The target is the small ribosomal subunit protein bS20 from Bacteria candidate phyla: MPNKRAAMKDLRQSKKRQARNIKMQTHVKHSYKDIQTLLRMGKTGEATQALLAFQKTADKAARGKSVHRNKANRMKSRLMKRLAGA

The starting binder is a nanobody, numbered sequentially along its chain rather than by an antibody scheme: QVQLQQSGGGLVQAGGSLRLSCAASGRTSSIVLTGWFRQAPGKEREFVGGIKARTGKTTYADSVRGRFTISRDDAKATVYLQMNSLKPEDTAVYYCATLVLGTYGGNPYLKQIWGQGTQVTVSS

Folding the sequences together gives this model.
């Protein structure tokens, strides 16, 4: 009989990876919205610190394929342009 | 590709003034923001003030507002921190830092570049 225990392990690991990806996507989305708010309020110093941290998070999410690279780059570019004072 | 050289600083009596300089070299057109920070012994580094490269708009921490002024000389790619009405609690190592916006392989990035720091000591 093909290995039933291996099939059950694969299922558990797949669900664990999915949960991890959703948490990372949520974190990226939440961080993006927070920085938008800081920029809207004119809190440039706080927005800078948050955007530097966000850059690391977005790039990590793209490397781990939780977020598509093109989406991560678009999010970074939009925030960076607003920080620069466009 | 951006280097920072700080100058100024030193020992001054309470109520006195000092001007710090932060000269940038390299790809200075990529600088979007220059900030001043300070760190007193045993304390965390804190934001003092900053200036946006495109607009020249300045911001200041509450603890220095009205006493410190940030200005710039675009021809020299230099940002200044004029510190007036100095207090002993202003004693710290002062750092300038620039925020550089660029791309690498089509990927946007921000990089923060720090100056070497300069000591400011305010005696009573």
């Amino acid at each position: 009989m093909p290995n039933k225990r291996a099939a059950m392990k694969d299922l558990r690991q797949s669900k664990k990876r999915q949960a991890r990806n959703i948490k990372m996507q949520t974190h990226v989305k939440h961080s993006y919205k927070d920085i938008q708010t800081l920029l809207r309020m004119g809190k440039t110093g706080e927005a800078t610190q948050a955007l530097l941290a966000f850059q690391k998070t977005a790039d990590k999410a793209a490397r781990g394929k939780s977020v598509h690279r093109n989406k991560a780059n678009r999010m970074k570019s939009r925030l960076m342009k607003r920080l620069a004072g466009a | 590709q951006v280097q920072l050289q700080q100058s100024g600083g030193g020992l001054v009596q309470a109520g006195g003034s000092l001007r710090l300089s932060c000269a940038a070299s390299g790809r200075t057109s990529s600088i979007v923001l220059t900030g001043w920070f300070r760190q007193a012994p045993g304390k965390e580094r804190e934001f003092v003030g900053g200036i946006k490269a495109r607009t020249g708009k300045t911001t200041y921490a509450d603890s220095v507002r009205g006493r410190f002024t940030i200005s710039r000389d675009d021809a020299k790619a230099t940002v200044y921190l004029q510190m007036n009405s100095l207090k002993p609690e202003d004693t710290a190592v002062y750092y300038c830092a620039t925020l550089v916006l660029g791309t690498y392989g089509g990927n946007p990035y921000l990089k923060q570049i720090w100056g070497q720091g300069t000591q400011v000591t305010v005696s009573s």

The site lies mainly on two helical stretches of the target. One offers Thr44, Thr48, Leu51, Leu52 and Gln55; the other offers Asn73, Lys76, Ser77, Met80, Leu83 and Ala84. The nanobody's CDR3 loop reaches both, while CDR1 and CDR2 touch the edges. Every structure and every effect on binding here comes from a computer prediction, not a measurement. Each candidate carries replacements in the binder and is compared with the template, the best design up to that point.

We begin in CDR3 with L99M, L110N and Q112M. Leu99 rests on the target's Thr48, Leu52 and Leu83, and Gln112 on Leu52. Leu110 lies against Leu51 and Met80, its backbone hydrogen-bonded to Gln55. Is predicted binding stronger or weaker?

Much weaker, and the model cannot place the binder with confidence. A small, polar asparagine probably suits the greasy surface under position 110 poorly, though either methionine could contribute.

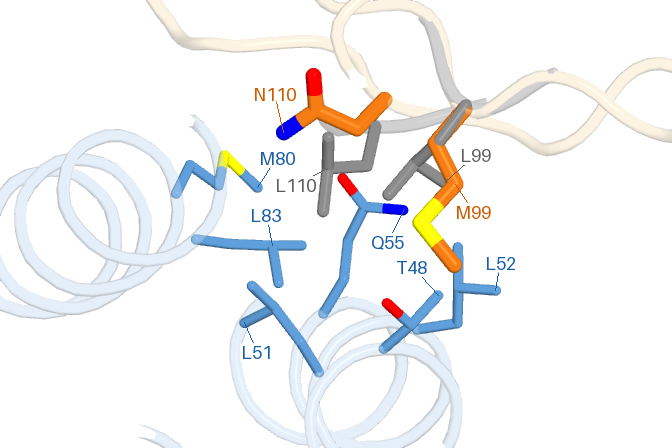
L110N and L99M are laid onto the earlier pose by Thr48, Leu51, Leu52 and Met80, with old side chains gray, new ones orange and target residues blue. Each close-up shows one of several predicted models, with close polar atoms joined by dashes; the text follows the consensus of the predictions, so the two can differ.

Suppose we are deciding whether to order L101D with L110R. Both CDR3 leucines touch the target's Met80. Should we expect better or worse binding than the template's?

Far worse, with no reliable pose. Burying charges against a methionine means stripping away their water with little in return, a plausible cost at both positions.

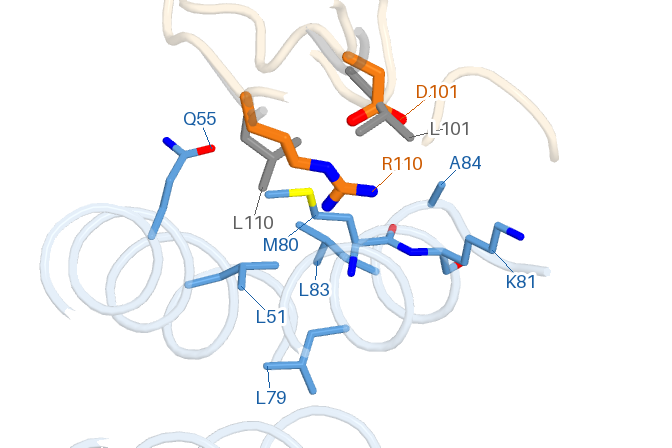
L110R and L101D are overlaid on the earlier pose near the target's Leu51, Gln55 and Met80.

Now pair L110R with V32R, in CDR1, where the valine contacts the target's Ala84. Would this candidate be predicted to bind better or worse?

Much worse, again without a dependable pose. The target is rich in lysine and arginine, so added positive charge may be repelled, besides matching the nonpolar patch badly.

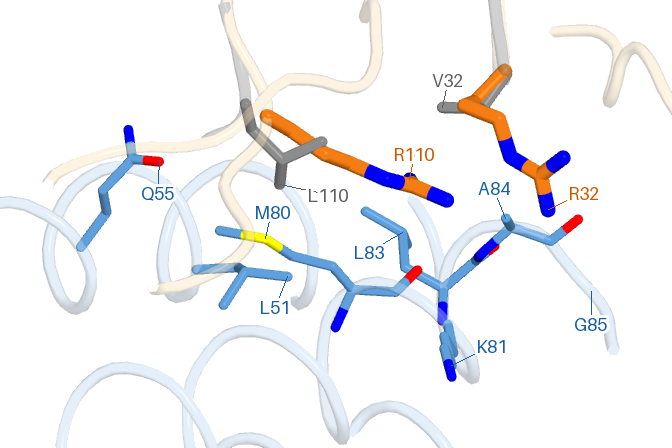
L110R and V32R are overlaid on the earlier pose near the target's Leu51, Met80 and Ala84.

Next come N107I, Y109T and L110Y, all in CDR3. Asn107 hydrogen-bonds to the target's Asn73, Tyr109 only grazes Gln55 and Met80, and Leu110 sits on Leu51 and Met80. Which word fits the predicted binding, stronger or weaker?

Stronger, and this becomes the template. Tyr110 keeps the leucine's contacts, adds packing against the target's Gln55 and Lys76, and hydrogen-bonds to the Lys76 backbone. Ile107 trades Asn73 for Arg69, while Thr109 stays marginal. A ring spanning both helices is an attractive explanation, but the three replacements share the credit.

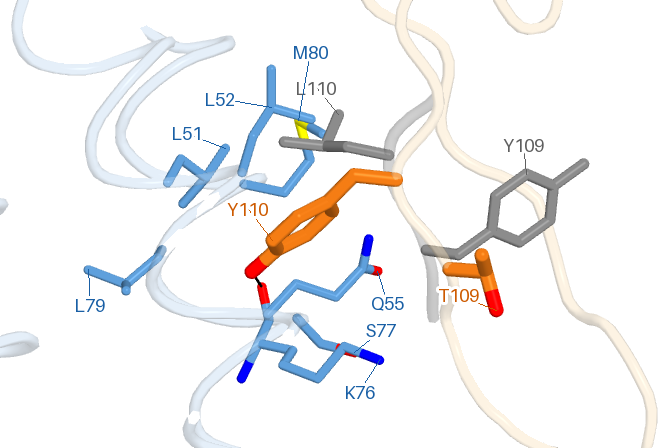
L110Y and Y109T are shown with the target's Leu51, Gln55, Lys76 and Met80.

Would we order I107Y with Q112I? In this template, Ile107 leans on the target's Arg69 and Gln112 on Leu52. Does predicted binding improve or drop?

It drops sharply, and no trustworthy pose emerges. Isoleucine looks a natural partner for leucine, so the old contacts do not explain this. Branching at 112 or bulk at 107 might disturb the loop.

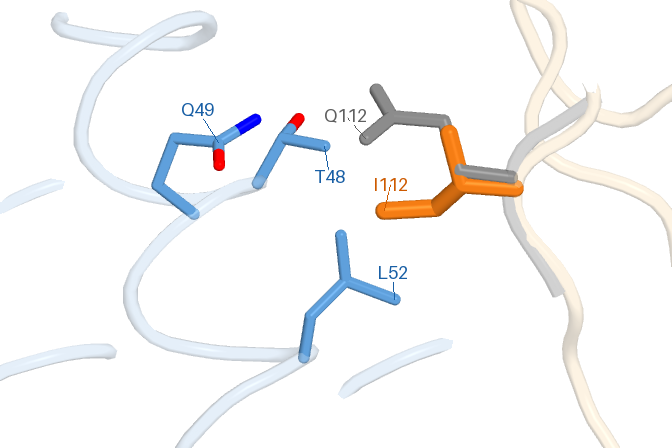
Q112I is overlaid on the earlier pose beside the target's Thr48, Gln49 and Leu52.

Consider L33S, T55L and T109S, one in each CDR. The binder's Leu33 contacts the target's Thr44 and Thr48. Its Thr55 merely brushes Ala84 and Gly85, and its Thr109 brushes Gln55 and Lys76. Would the model rate this above or below the template?

Far below, with the pose uncertain. Serine at 33 gives up nonpolar surface, which may matter, although the lightly touching threonines could also be shaping their loops.

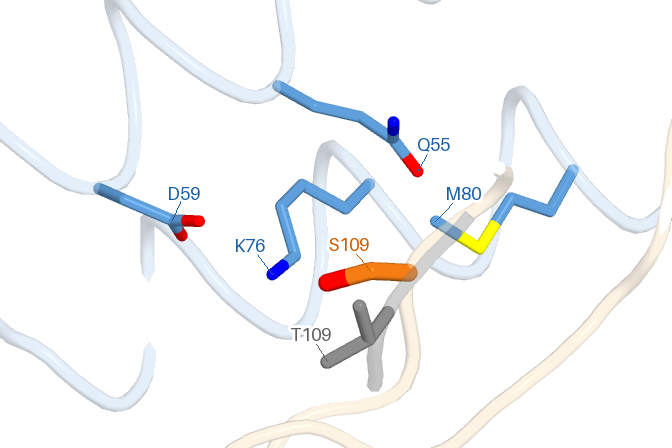
T109S is shown with the target's Gln55, Asp59, Lys76 and Met80.

Take L101F with Y110F. Leu101 touches the target's Met80, while Tyr110 covers Leu51, Gln55, Lys76 and Met80 and bonds to the Lys76 backbone. Is the predicted binding stronger or weaker?

Stronger, so both phenylalanines join the template, alongside Ile107 and Thr109. Phe101 reaches the target's Lys76 as well as Met80. Phe110 retains the tyrosine's packing and the backbone bond to Gln55, losing the bond to Lys76, which appears dispensable here. Aromatic rings pack well against methionine sulfur and the hydrocarbon stem of lysine, and that may underlie the pair's gain.

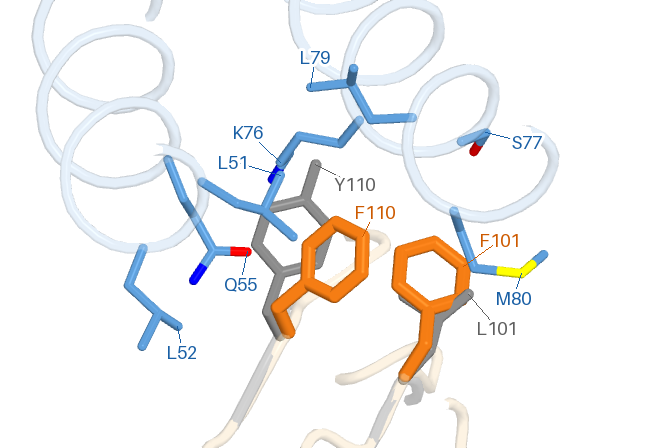
Y110F and L101F are shown with the target's Leu51, Gln55, Lys76 and Met80.

Another possible order is L99F with P108E, both in CDR3. Leu99 now rests on the target's Thr48. Pro108 sits against Asn73, with a backbone hydrogen bond to Lys76. Do we expect better or worse binding?

Far worse, and the model settles on no convincing pose. Glutamate might seem a good partner for the lysine, but losing proline may loosen the loop, and phenylalanine may crowd position 99.

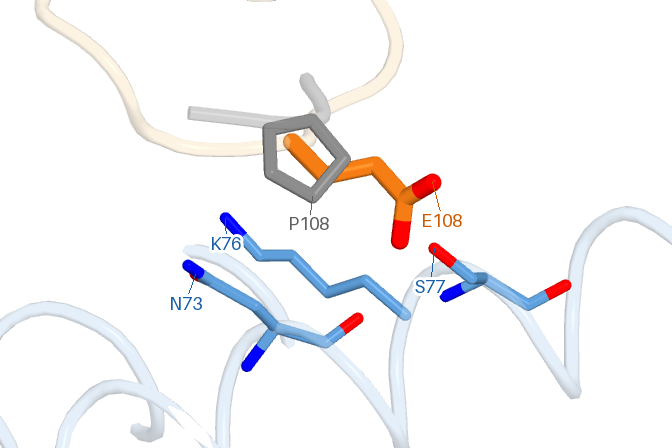
P108E is overlaid on the earlier pose beside the target's Asn73, Lys76 and Ser77.

What about F101L, T109Y and F110L? Both rings contact the target's Lys76 and Met80, Phe110 also covers Leu51 and Gln55, and Thr109 skims Gln55. Would predicted binding be better or worse?

Much worse. Both leucines still reach the target's Met80, but neither reaches Lys76, and the binder's Pro108 loses its hold on Asn73 and Lys76. Only N107I distinguishes this candidate from the start, so that replacement alone cannot account for the template's advantage.

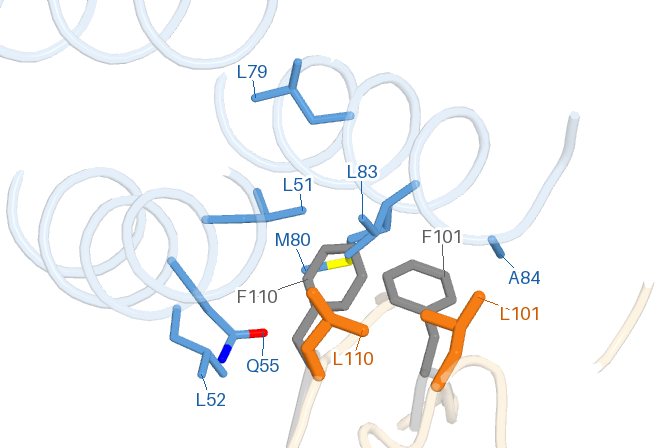
F110L and F101L are shown with the target's Leu51, Gln55, Met80 and Leu83.

Now try P108V and T109I. The proline engages the target's Asn73 and Lys76, and the threonine hardly meets Gln55. Stronger or weaker, in the prediction?

Much weaker. Yet Val108 packs against both Asn73 and Lys76 and hydrogen-bonds to them through its backbone, while Ile109 remains peripheral. These contacts do not explain the loss; perhaps proline's rigidity or threonine's hydroxyl helps set the loop's shape.

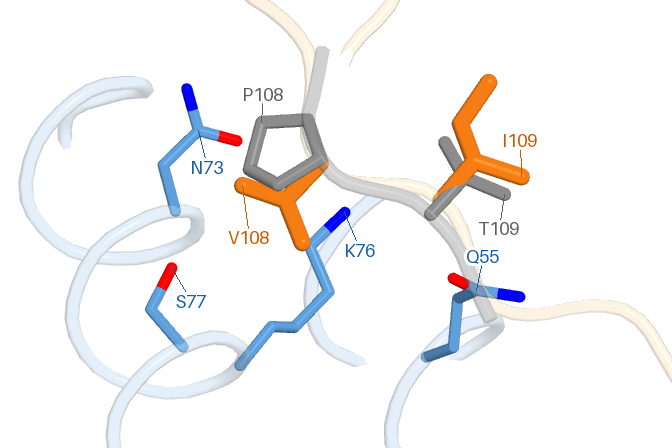
P108V and T109I are shown with the target's Gln55, Asn73, Lys76 and Ser77.

Shall we order R54N, L99R and T109S together? The binder's Arg54, in CDR2, grazes the target's Ala84 and Gly85; Leu99 contacts Thr48, and Thr109 grazes Gln55. Does modelled binding improve or drop?

It drops steeply, leaving no credible pose. Arginine at 99 is a reasonable suspect, bringing charge toward the target's leucines, but its effect cannot be separated from the others.

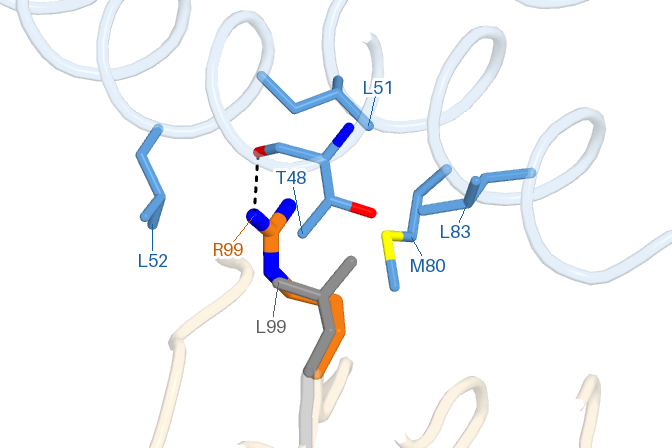
L99R is shown with the target's Thr48, Leu51, Leu52, Met80 and Leu83.

Turn to L33Y, L99N and F110Y. Leu33 now touches the target's Leu83, Leu99 touches Thr48, and Phe110 bridges the helices. Would this be predicted to bind better or worse than the template?

Worse, though not drastically. Tyr33 contacts the target's Thr44 and Thr48, and Asn99 keeps Thr48. Tyr110 leaves Lys76 and hydrogen-bonds to the Thr48 backbone, while the binder's Lys52 loses its bond to the Leu83 backbone. Tyrosine served at 110 earlier, so the rearranged contacts may matter more than the hydroxyl itself.

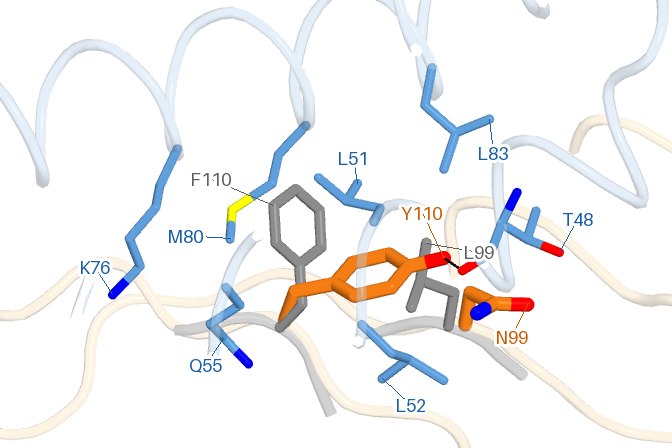
F110Y and L99N are shown with the target's Thr48, Leu51, Leu52, Lys76 and Met80.

Combine F110Y instead with R54Y and F101E. Arg54 barely reaches the target's Ala84 and Gly85, whereas both phenylalanines press on Lys76 and Met80. Stronger or weaker predicted binding?

Much weaker, with no pose the model trusts. Like aspartate earlier, glutamate at 101 puts an acid by the target's Met80, and the nearby Lys76 seems not to compensate, though neither acid is tested alone.

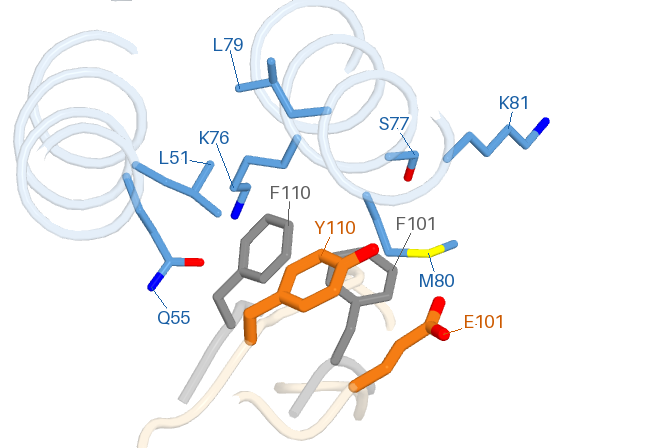
F110Y and F101E are overlaid on the earlier pose near the target's Leu51, Gln55, Lys76 and Met80.

Imagine ordering F101L with F110V, exchanging the two rings on the target's Lys76 and Met80 for smaller nonpolar groups. Should we expect binding to improve or drop?

It drops, without collapsing. Leu101 keeps the target's Met80, and Val110 touches Leu52, Gln55 and Met80, but neither reaches Lys76. Nonpolar character probably preserves the pose, while the rings cover more of the site.

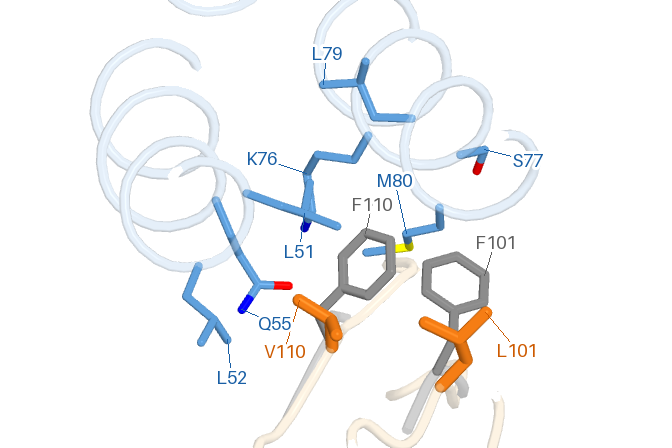
F110V and F101L are shown with the target's Leu51, Leu52, Gln55, Lys76 and Met80.

Now pair F101L with T109Y. Phe101 lies on the target's Lys76 and Met80, and Thr109 just brushes Gln55. Would the prediction be better or worse than for the template?

Far worse, even with Phe110 in place. Leu101 scarcely touches the target's Met80, and Tyr109 only skims Gln55 and Met80. Both candidates that restore Tyr109 fall further than the one combining Leu101 with Thr109. This suggests that position 109 matters despite its slight contact, although position 110 also varies among them.

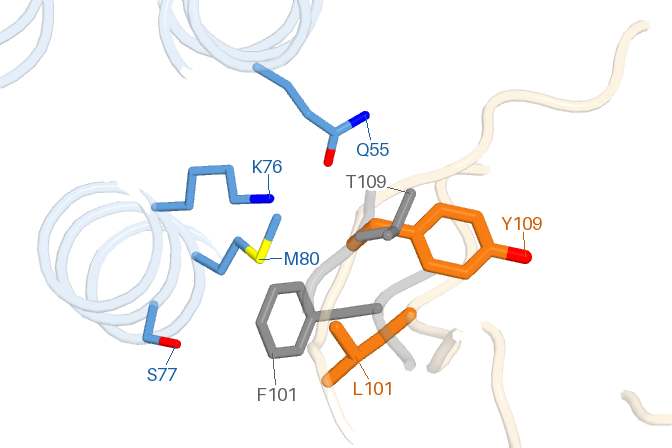
F101L and T109Y are shown with the target's Gln55, Lys76, Ser77 and Met80.

Consider L99F with Q112N, where the leucine contacts the target's Thr48 and the glutamine its Leu52. Is predicted binding stronger or weaker?

Much weaker, and the binder shifts. Phe99 moves onto the target's Leu52 and Met80, Asn112 hydrogen-bonds to Gln55, and the framework's Phe37 and Phe47 make new contacts. Meanwhile Pro108 loses the target's Asn73 and Lys76. The larger ring may force a pose whose new contacts do not repay those lost.

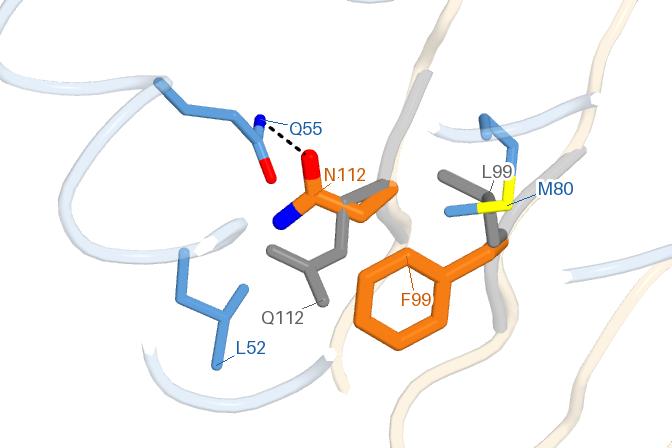
L99F and Q112N are shown by the target's Leu52, Gln55 and Met80, with the old binder laid onto the new pose.

The best design overall carries L101F, N107I, Y109T and L110F. It has a confidently modelled interface and is predicted to bind better than the start: QVQLQQSGGGLVQAGGSLRLSCAASGRTSSIVLTGWFRQAPGKEREFVGGIKARTGKTTYADSVRGRFTISRDDAKATVYLQMNSLKPEDTAVYYCATLVFGTYGGIPTFKQIWGQGTQVTVSS

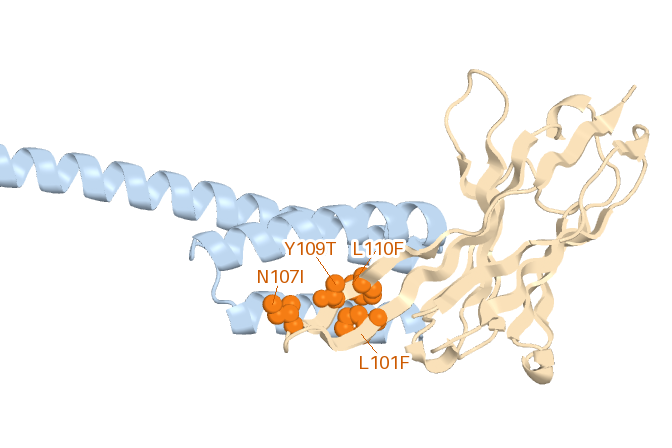
The final complex shows the target in pale blue and the binder in pale orange, with side chains that differ from the start as orange spheres.

So what does this target want? The predictions favor aromatic rings at binder positions 101 and 110, best as two phenylalanines, covering the target's Met80 and Lys76, with Phe110 extending to Leu51 and Gln55. Around them, they favor keeping Leu99 on the target's Thr48, a rigid Pro108 by Asn73 and Lys76, and Gln112 on Leu52, with Ile107 and a small, polar Thr109 in the loop. At the edge, the binder's nonpolar Val32 and Leu33 rest on the target's Leu83, and its Lys52 bonds to that residue's backbone.

The predictions argue against charge on the nonpolar patch, extra bulk at 99 or 109, smaller side chains at 101 and 110, and removing the proline. Since every candidate changes several residues, these preferences are inferred from combinations, and whether any design really binds remains unknown.